Designing a Minibinder for Glutathione S-transferase YfcF

The target is YfcF, a bacterial glutathione S-transferase, with this sequence: MVTTLVIGNRNYSSWSLRAWWAARRSGLSFAEVRLPLDTDEFAQQIAAYSPSGRVPVLHHQGRVVWDTLSICEYLAELSPAARLWPAATADRSRARSLCAEMHSGLAALRDQLPMNCRARKRRVQIDDACAADIARIKEIWADCLGRKNAEGPWLFGHWTITDAFFAPVAMRFRTYGVDLSGPAAGWAAAVLSDPEIADWVRLAAAETETVAADEVGQ

The site of interest combines a helical surface with neighbouring loops. The binder starts from this sequence: MTEEERKKERKEFKEFAEKNKIDIHIYIEFVLMGLKSGEPTKETYEELKKEYPKEYEKVKKQFPELFEGV

This is the structural model for those sequences.
């Protein structure tokens, strides 16, 4: 009964990255099972791991926990010393709201600028809905990062699940050349220089599978 | 962006990177992607290569597509 996180391709699966980084930061020891998206391997094997047919899914001590936000909450309950949510109630409620907003929305951004960790300089013609999502994300970053915080560069000072939830946006912005002027540049640099994120990207670059729908831009 | 403004942005980002232990090759990547300080110019490439020659070459080997417009 090995603790296992089931993930998709590191290059494309932003929801896997979110859960994976939270699991790493929780201090939980876990094995990884990688099922590349849009493959026969995925179709043949996913039902053995995932009640929803989707990744990520966590198997821990006989429990199956699926969907990224649920996994993150499970990890936070398991590892309170890791401080995966802000301690103060006002910050913690705001952090949860931001993660819920990312989980349920910002769909134009997620659809039109899909995560592609190994790709650079992809030009994409975006519509007004995607531009609005980008503007909303920049507003979120400016609000979080404009508050005084001595603990570090993360959205709530110290690292929280909120940083995991928004980390794929730093990847997307890098791939598609979306401007990060202002305080978000520091946060995005902190995300992209994090040793665990750097390892994720290195392993993503070594992957050979492609998801054609996610290879957007010229 | 003027050369003076660009130099100020680089200094501020370099200080931030040192404070937060951000690798210089990430900084180079950010500048070349236009994520900070707008689209890079020919002078941008020359200055980065002069100031961080080893890190510049590392980024060039890893991400040659960032150097196609130079």
């Amino acid at each position: 009964m090995v603790t296992t996180l089931v993930i998709g391709n590191r290059n494309y699966s932003s929801w896997s990255l979110r859960a994976w980084w939270a699991a790493r930061r929780s201090g939980l020891s876990f094995a990884e099972v990688r099922l590349p998206l849009d493959t026969d391997e995925f179709a043949q094997q996913i039902a053995a791991y995932s009640p929803s047919g989707r990744v990520p899914v966590l198997h821990h001590q006989g429990r199956v926990v699926w969907d990224t936000l649920s996994i993150c909450e499970y990890l936070a309950e398991l590892s309170p010393a890791a401080r995966l949510w802000p301690a103060a109630t006002a910050d913690r409620s705001r952090a949860r709201s931001l993660c819920a907003e990312m989980h349920s929305g910002l769909a134009a951004l997620r659809d039109q600028l899909p995560m592609n960790c190994r790709a650079r300089k992809r030009r994409v013609q975006i519509d007004d809905a995607c531009a609005a999502d980008i503007a909303r994300i920049k507003e979120i970053w400016a609000d979080c990062l404009g508050r005084k915080n001595a603990e570090g560069p993360w959205l709530f000072g110290h690292w929280t699940i909120t940083d995991a939830f928004f980390a794929p946006v730093a990847m997307r912005f890098r791939t598609y050349g979306v401007d990060l002027s202002g305080p978000a540049a520091g946060w995005a640099a902190a995300v992209l220089s994090d040793p665990e994120i750097a390892d994720w990207v290195r392993l993503a670059a070594a992957e050979t599978e492609t998801v054609a729908a996610d290879e957007v831009g010229q | 962006m003027t050369e003076e403004e660009r130099k100020k942005e680089r200094k501020e980002f370099k200080e931030f990177a040192e404070k937060n232990k951000i690798d210089i090759h990430i900084y180079i990547e950010f500048v070349l992607m236009g994520l900070k300080s707008g689209e890079p110019t020919k002078e941008t490439y020359e200055e980065l290569k002069k100031e961080y020659p080893k890190e510049y070459e590392k980024v060039k080997k890893q991400f040659p597509e960032l150097f196609e417009g130079v």

On the target, the helix running through Ala185 to Ser193 is rich in alanine, and around it lie Gly152 and Pro153, the loop from Gly177 to Ser181, and the positively charged Arg120, Lys121 and Arg174. The binder has 70 residues, so any higher residue number belongs to the target. All structures and outcomes here are computed rather than measured, and real binding may differ.

1. What happens when Leu35Ser puts a small polar side chain into a binder loop? Predicted affinity is lower than for the starting design, which remains the running best. Neither version has a dependable placement on the target, so contacts cannot tell us why.

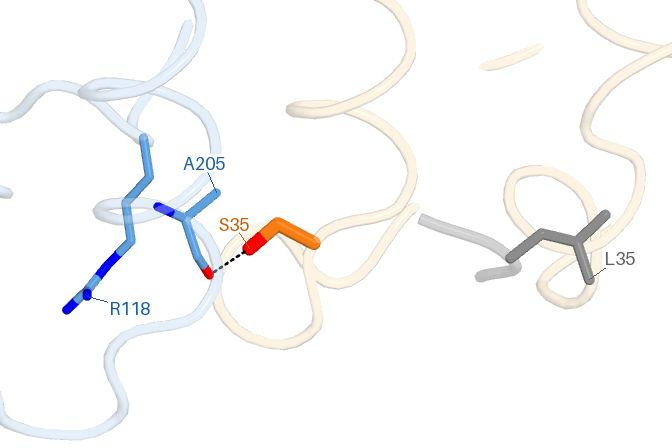
Leu35Ser is shown with target Arg118 and Ala205, the old binder laid onto the new pose, with the old side chain gray, the new one orange and target residues blue. Here and below, any dashes link polar atoms that lie close in one sampled model; the discussion ignores those that don't recur across predictions.

2. How does Glu29Lys, a charge reversal in the binder's second helix, fare? This candidate has lower predicted affinity and is set aside. The binder's position is uncertain with either charge, so we cannot assign the loss to a particular target residue.

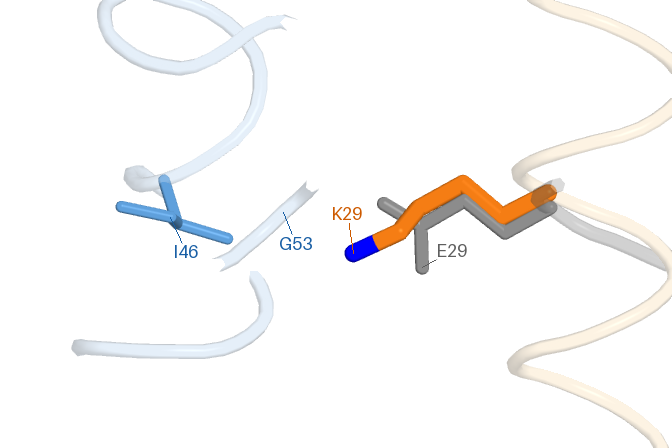
Glu29Lys is shown with target Ile46 and Gly53, the old binder overlaid on the new pose.

3. What follows from Asn20Tyr, which brings an aromatic ring to the binder's first helix? Predicted affinity is much higher, and this candidate becomes the running best. With asparagine there is no reliable binding arrangement, whereas Tyr20 rests against target Gly152 and Pro153. Glycine leaves its backbone exposed and proline offers a nonpolar ring, so together they plausibly make a good seat for a flat aromatic group.

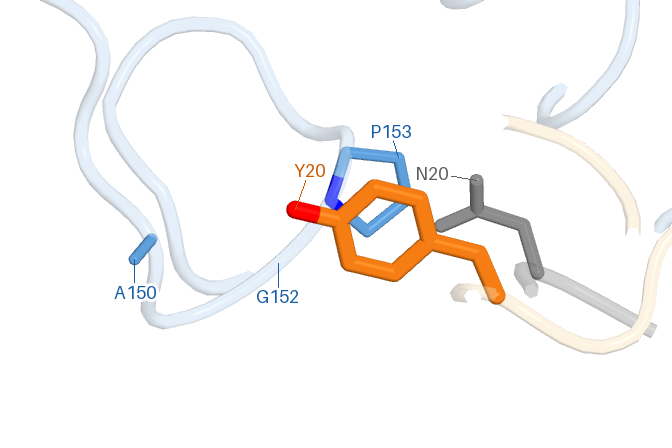
Asn20Tyr is shown with target Ala150, Gly152 and Pro153.

4. What does the same side chain do in a binder loop, as Ser37Tyr? It lowers predicted affinity, so serine stays. Ser37 only grazes target Asp179, and the tyrosine finds no lasting partner at all. A large ring probably has little to offer without a surface to lie on.

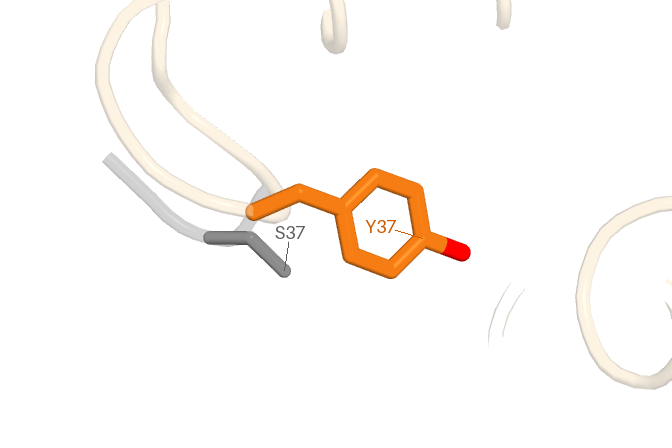
The Ser37Tyr swap is shown, with no target residue near enough to draw.

5. Suppose Lys36Gly removes the neighbouring side chain in that loop: what then? Predicted affinity is higher, and the swap joins Asn20Tyr in the running best. Lysine merely brushes target Asp179 through Gly182 and Ala185, while glycine forms a hydrogen bond from backbone to backbone with Leu180. Its flexibility may let the two main chains meet. The wider interface shifts too: binder Phe13 gains packing on Ala185, Ile22 reaches Ser193, and Asp23 makes a backbone hydrogen bond with Ser193. In exchange, binder Phe30 leaves Leu180, Met33 leaves Arg120 and Leu35 leaves Gly177, so the benefit may reflect the whole rearrangement.

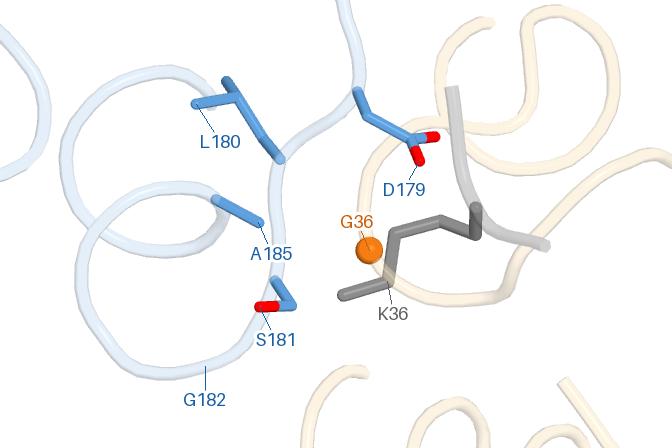
Lys36Gly is shown with target Asp179, Leu180, Ser181, Gly182 and Ala185.

6. Where does Met33Asn, in the binder's second helix, take the design? Its predicted affinity comes out lower, and methionine is kept. Met33 lies against target Lys121, whereas asparagine only skims Arg120, Lys121, Arg174 and Gly177. Binder Asp23 also loses its bond with Ser193, and Ile26 its packing on Ala189. Lysine has a long hydrocarbon stem beneath its charge, which probably suits methionine better than a short polar amide.

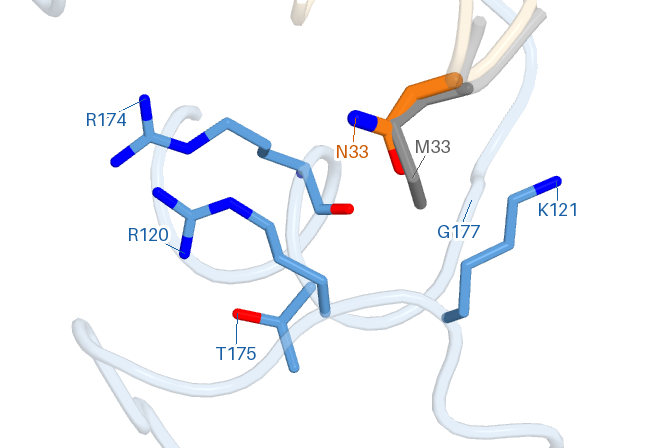
Met33Asn is shown with target Arg120, Lys121, Arg174, Thr175 and Gly177.

7. What about enlarging a binder loop residue with Leu35Trp? Predicted affinity is much lower, leaving the running best unchanged. Leucine makes only glancing contact with the target, while tryptophan presses against Phe173, Arg174, Asp179, Leu180, Ala188 and Leu192 and hydrogen bonds to the backbone of Val178. Elsewhere, however, binder Asp23 loses Ser193, Ile26 loses Leu192 and Met33 loses Lys121. The bulky ring may win its own contacts by levering other parts of the binder away, which is a reason to judge a swap across the entire interface.

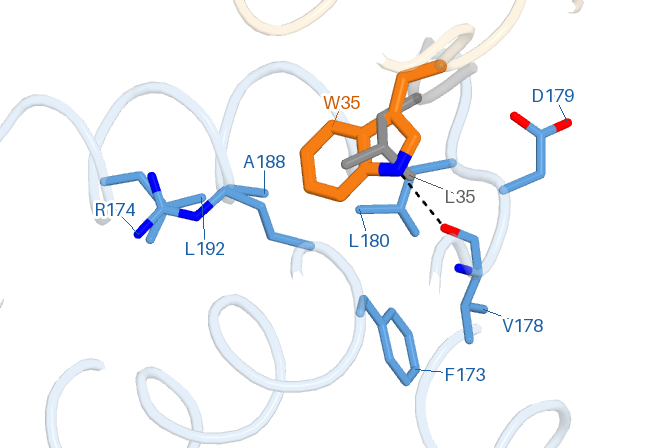
Leu35Trp is shown with target Phe173, Arg174, Val178, Asp179, Leu180, Ala188 and Leu192.

8. How does the design respond when Glu9Asn takes a negative charge off the binder's first helix? The candidate has much lower predicted affinity and is dropped. Both side chains scarcely reach target Ser181, and binder Glu65 even gains a backbone hydrogen bond with Lys121. These contacts do not explain the loss.

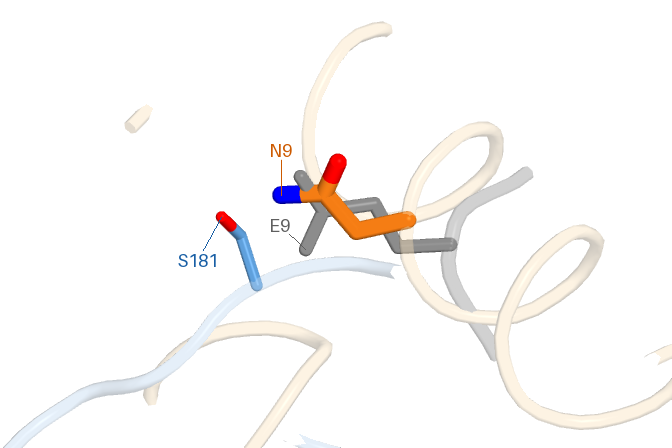
Glu9Asn is shown with target Ser181.

9. What difference does one hydroxyl make, added by Phe63Tyr in a loop near the binder's end? Predicted affinity is higher, and the running best now carries this swap as well. Phenylalanine already leans on target Arg120; tyrosine preserves that packing and adds a hydrogen bond to the same residue. Arginine offers both a flat surface and hydrogen bond donors, so the gain likely comes from a side chain that can use both.

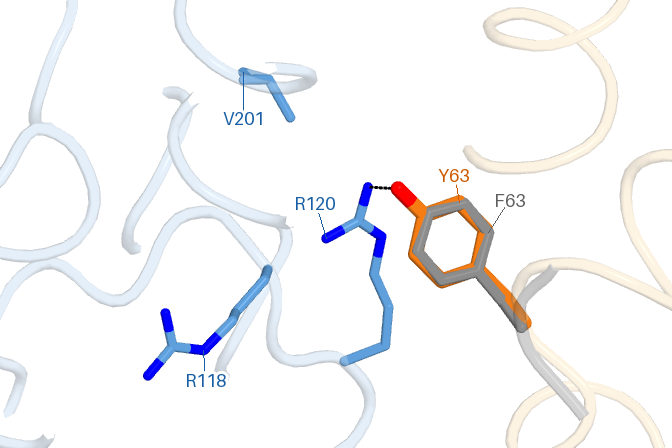
Phe63Tyr is shown with target Arg118, Arg120 and Val201.

10. What if Phe30Glu exchanges a ring for an acid in the binder's second helix? Predicted affinity is far lower, so phenylalanine stays. Phe30 covers target Ala188, Ala189 and Leu192, but with glutamate the binder can no longer be placed with confidence. Burying a charge on this nonpolar patch would mean shedding water without gaining a partner, a likely source of the penalty.

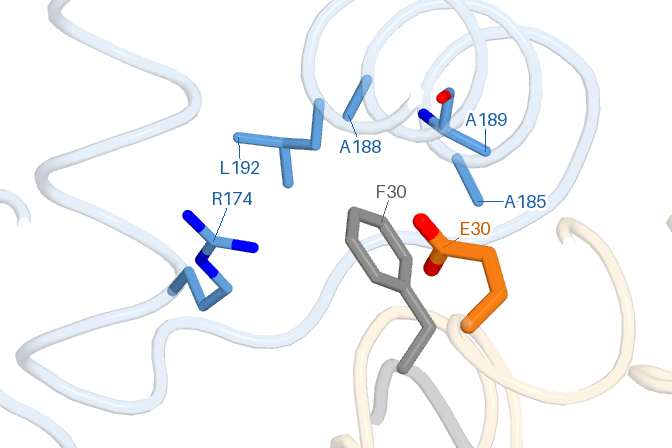
Phe30Glu is shown with target Arg174, Ala185, Ala188, Ala189 and Leu192.

11. How does a larger aromatic residue at that position, Phe30Trp, compare? It too gives much lower predicted affinity than the running best and is discarded. Phenylalanine's fit on Ala188, Ala189 and Leu192 gives way to an uncertain binding arrangement. Aromatic character alone seems insufficient, and the double ring may be too big for the space between the helices.

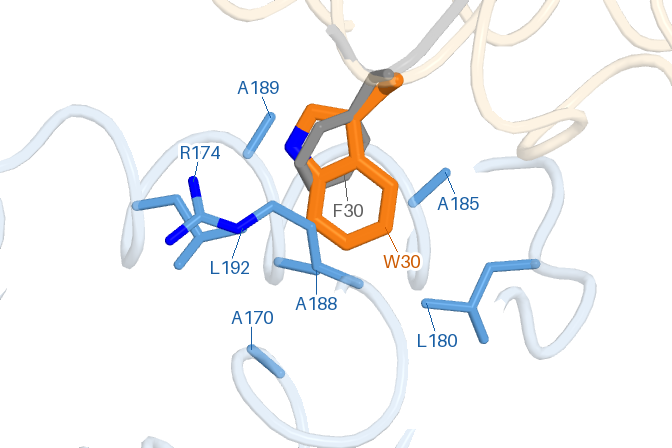
Phe30Trp is shown with target residues including Leu180, Ala188, Ala189 and Leu192.

12. And what of a small residue there, with Phe30Ser? Again predicted affinity is much lower, and Phe30 is retained. The serine candidate has no well-defined position on the target. Because the target's alanines project so little, the binder presumably has to supply most of the packing bulk, and serine has little to give.

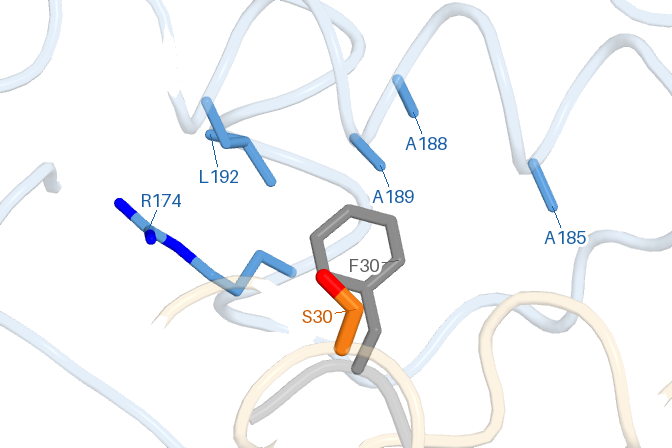
Phe30Ser is shown with target Arg174, Ala185, Ala188, Ala189 and Leu192.

13. What comes of Tyr63Arg, which places a long basic side chain in the loop near the binder's end? Much lower predicted affinity is the result, and tyrosine remains. Its packing and hydrogen bond with target Arg120 are replaced by two positive charges close together, which probably repel. Binder Glu65 also comes off Arg120 and Leu66 off Lys121. A new contact between binder Phe13 and Gly186 evidently does not compensate.

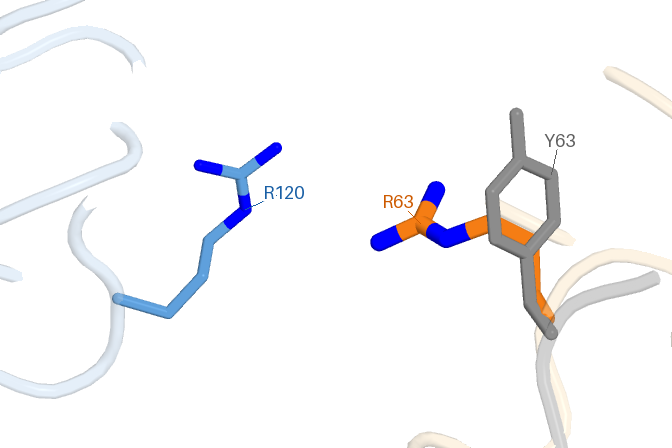
Tyr63Arg is shown with target Arg120, the old binder superimposed on the new pose.

14. How does a compact branched residue serve in the binder's first helix, as Tyr20Val? Predicted affinity is far lower, so the running best keeps Tyr20. Valine still meets target Pro153 but lacks tyrosine's contact with Gly152. Taken with the original asparagine, this suggests that the position needs a side chain long and broad enough to span both residues.

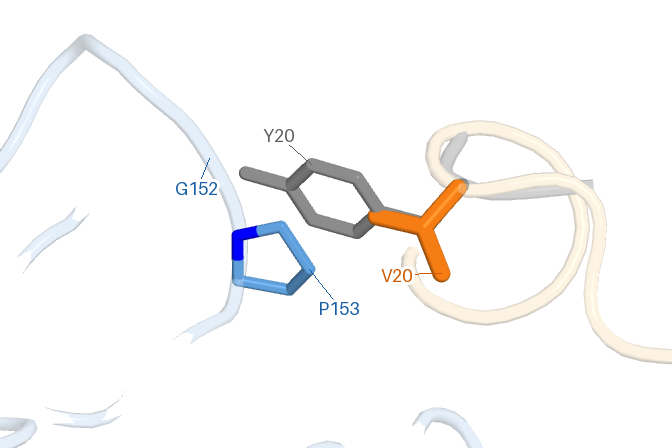
Tyr20Val is shown with target Gly152 and Pro153.

15. What happens with Phe30Ile, a nonpolar, branched replacement in the binder's second helix? This candidate's predicted affinity is much lower, and it is not carried forward. Isoleucine holds on to target Ala189 and Leu192 but misses Ala188. Binder Met33 gains Arg120 and Leu35 gains Leu180, while Ile22 loses Ala190, Asp23 loses Ser193 and Ile26 loses Ala189. Since glutamate, tryptophan and serine also fall far short, the patch appears to select for phenylalanine's size and shape as well as its nonpolar surface.

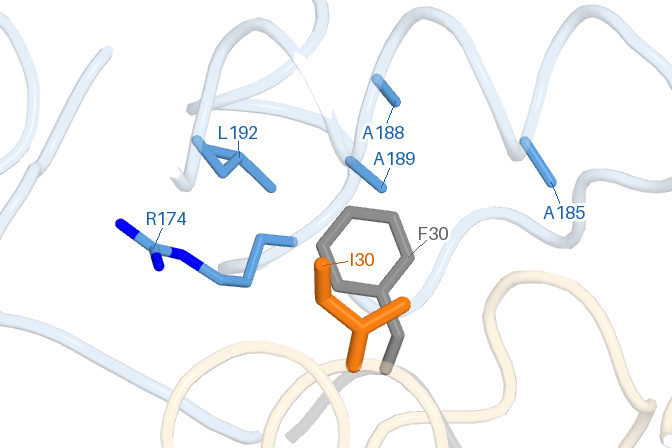
Phe30Ile is shown with target Arg174, Ala185, Ala188, Ala189 and Leu192.

16. What does Gly36Val do by giving this binder loop position a side chain again? It lowers predicted affinity, and glycine stays. Valine touches target Leu180, Ser181 and Ala185 only lightly. The backbone bond with Leu180 passes to binder Leu35, which also packs against Gly177, and Glu9 gains a hydrogen bond to Ser181. Meanwhile binder Ile22 and Asp23 lose Ser193, and Glu65 loses Arg120. Those Ser193 contacts are absent with lysine too, so glycine may be what lets the binder engage the target's loop and the far end of its helix together.

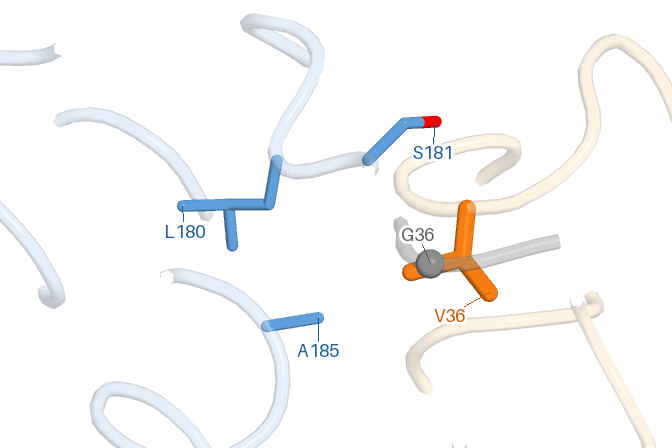
Gly36Val is shown with target Leu180, Ser181 and Ala185.

17. How does Glu29Leu fare, trading charge for a nonpolar side chain in the binder's second helix? Predicted affinity is much lower, and the running best stands. Glu29 forms salt bridges with target Arg120 and Arg174, whereas the leucine candidate has no trustworthy placement. Leucine suits a helix but cannot pair with those charges. A need for negative charge here would also fit the earlier result with lysine.

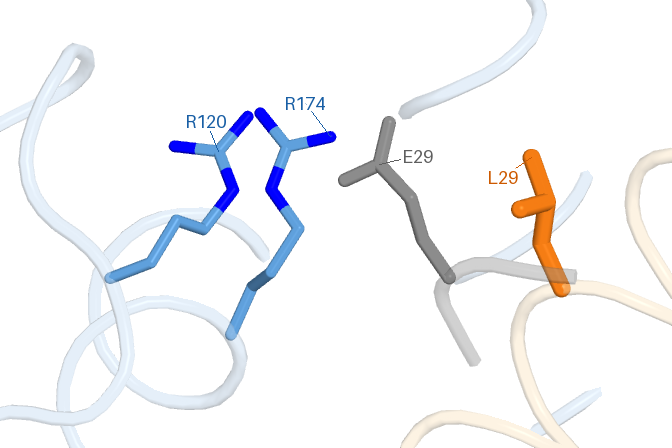
Glu29Leu is shown with target Arg120 and Arg174.

The best design overall is Asn20Tyr+Lys36Gly+Phe63Tyr, with much higher predicted affinity than the start and a confidently modelled interface. Its sequence is: MTEEERKKERKEFKEFAEKYKIDIHIYIEFVLMGLGSGEPTKETYEELKKEYPKEYEKVKKQYPELFEGV

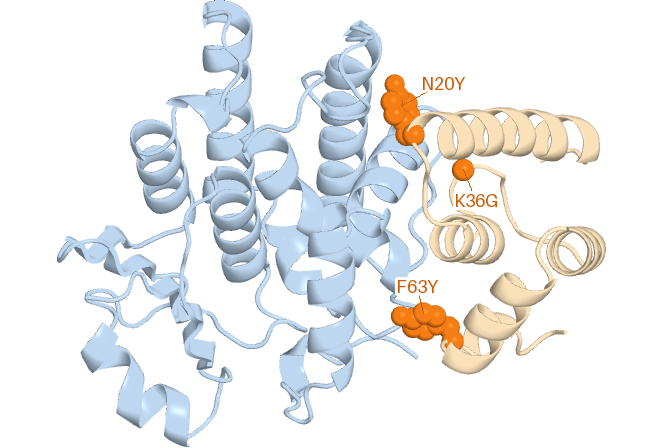
The whole final complex is shown with the target pale blue, the binder pale orange and the side chains that differ from the start as orange spheres.

So what does this target want from a binder? Along its alanine-rich helix, the predictions favor closely fitted nonpolar side chains, with binder Phe30 on Ala188, Ala189 and Leu192 preferred to every replacement tried. Binder Phe13, Phe16, Ile22 and Ile26 extend that surface, and Asp23 adds a backbone hydrogen bond with Ser193, although no candidate tests these positions directly.

At the target's loops, the predictions favor a broad ring at binder position 20 to cover Gly152 and Pro153, and glycine at 36 to meet the backbone of Leu180. For the basic patch, they favor glutamate at 29 to pair with Arg120 and Arg174, tyrosine at 63 to pack and hydrogen bond with Arg120, and methionine at 33 against Lys121, with binder Glu65 and Leu66 packing alongside. They also prefer glutamate to asparagine at binder position 9, for reasons the contacts leave open.

The predictions argue against a positive charge facing Arg120, against removing the acid at binder position 29, against shorter side chains at 20, 30 or 33, and against extra bulk at 30, 35, 36 or 37, even where that bulk makes new contacts of its own.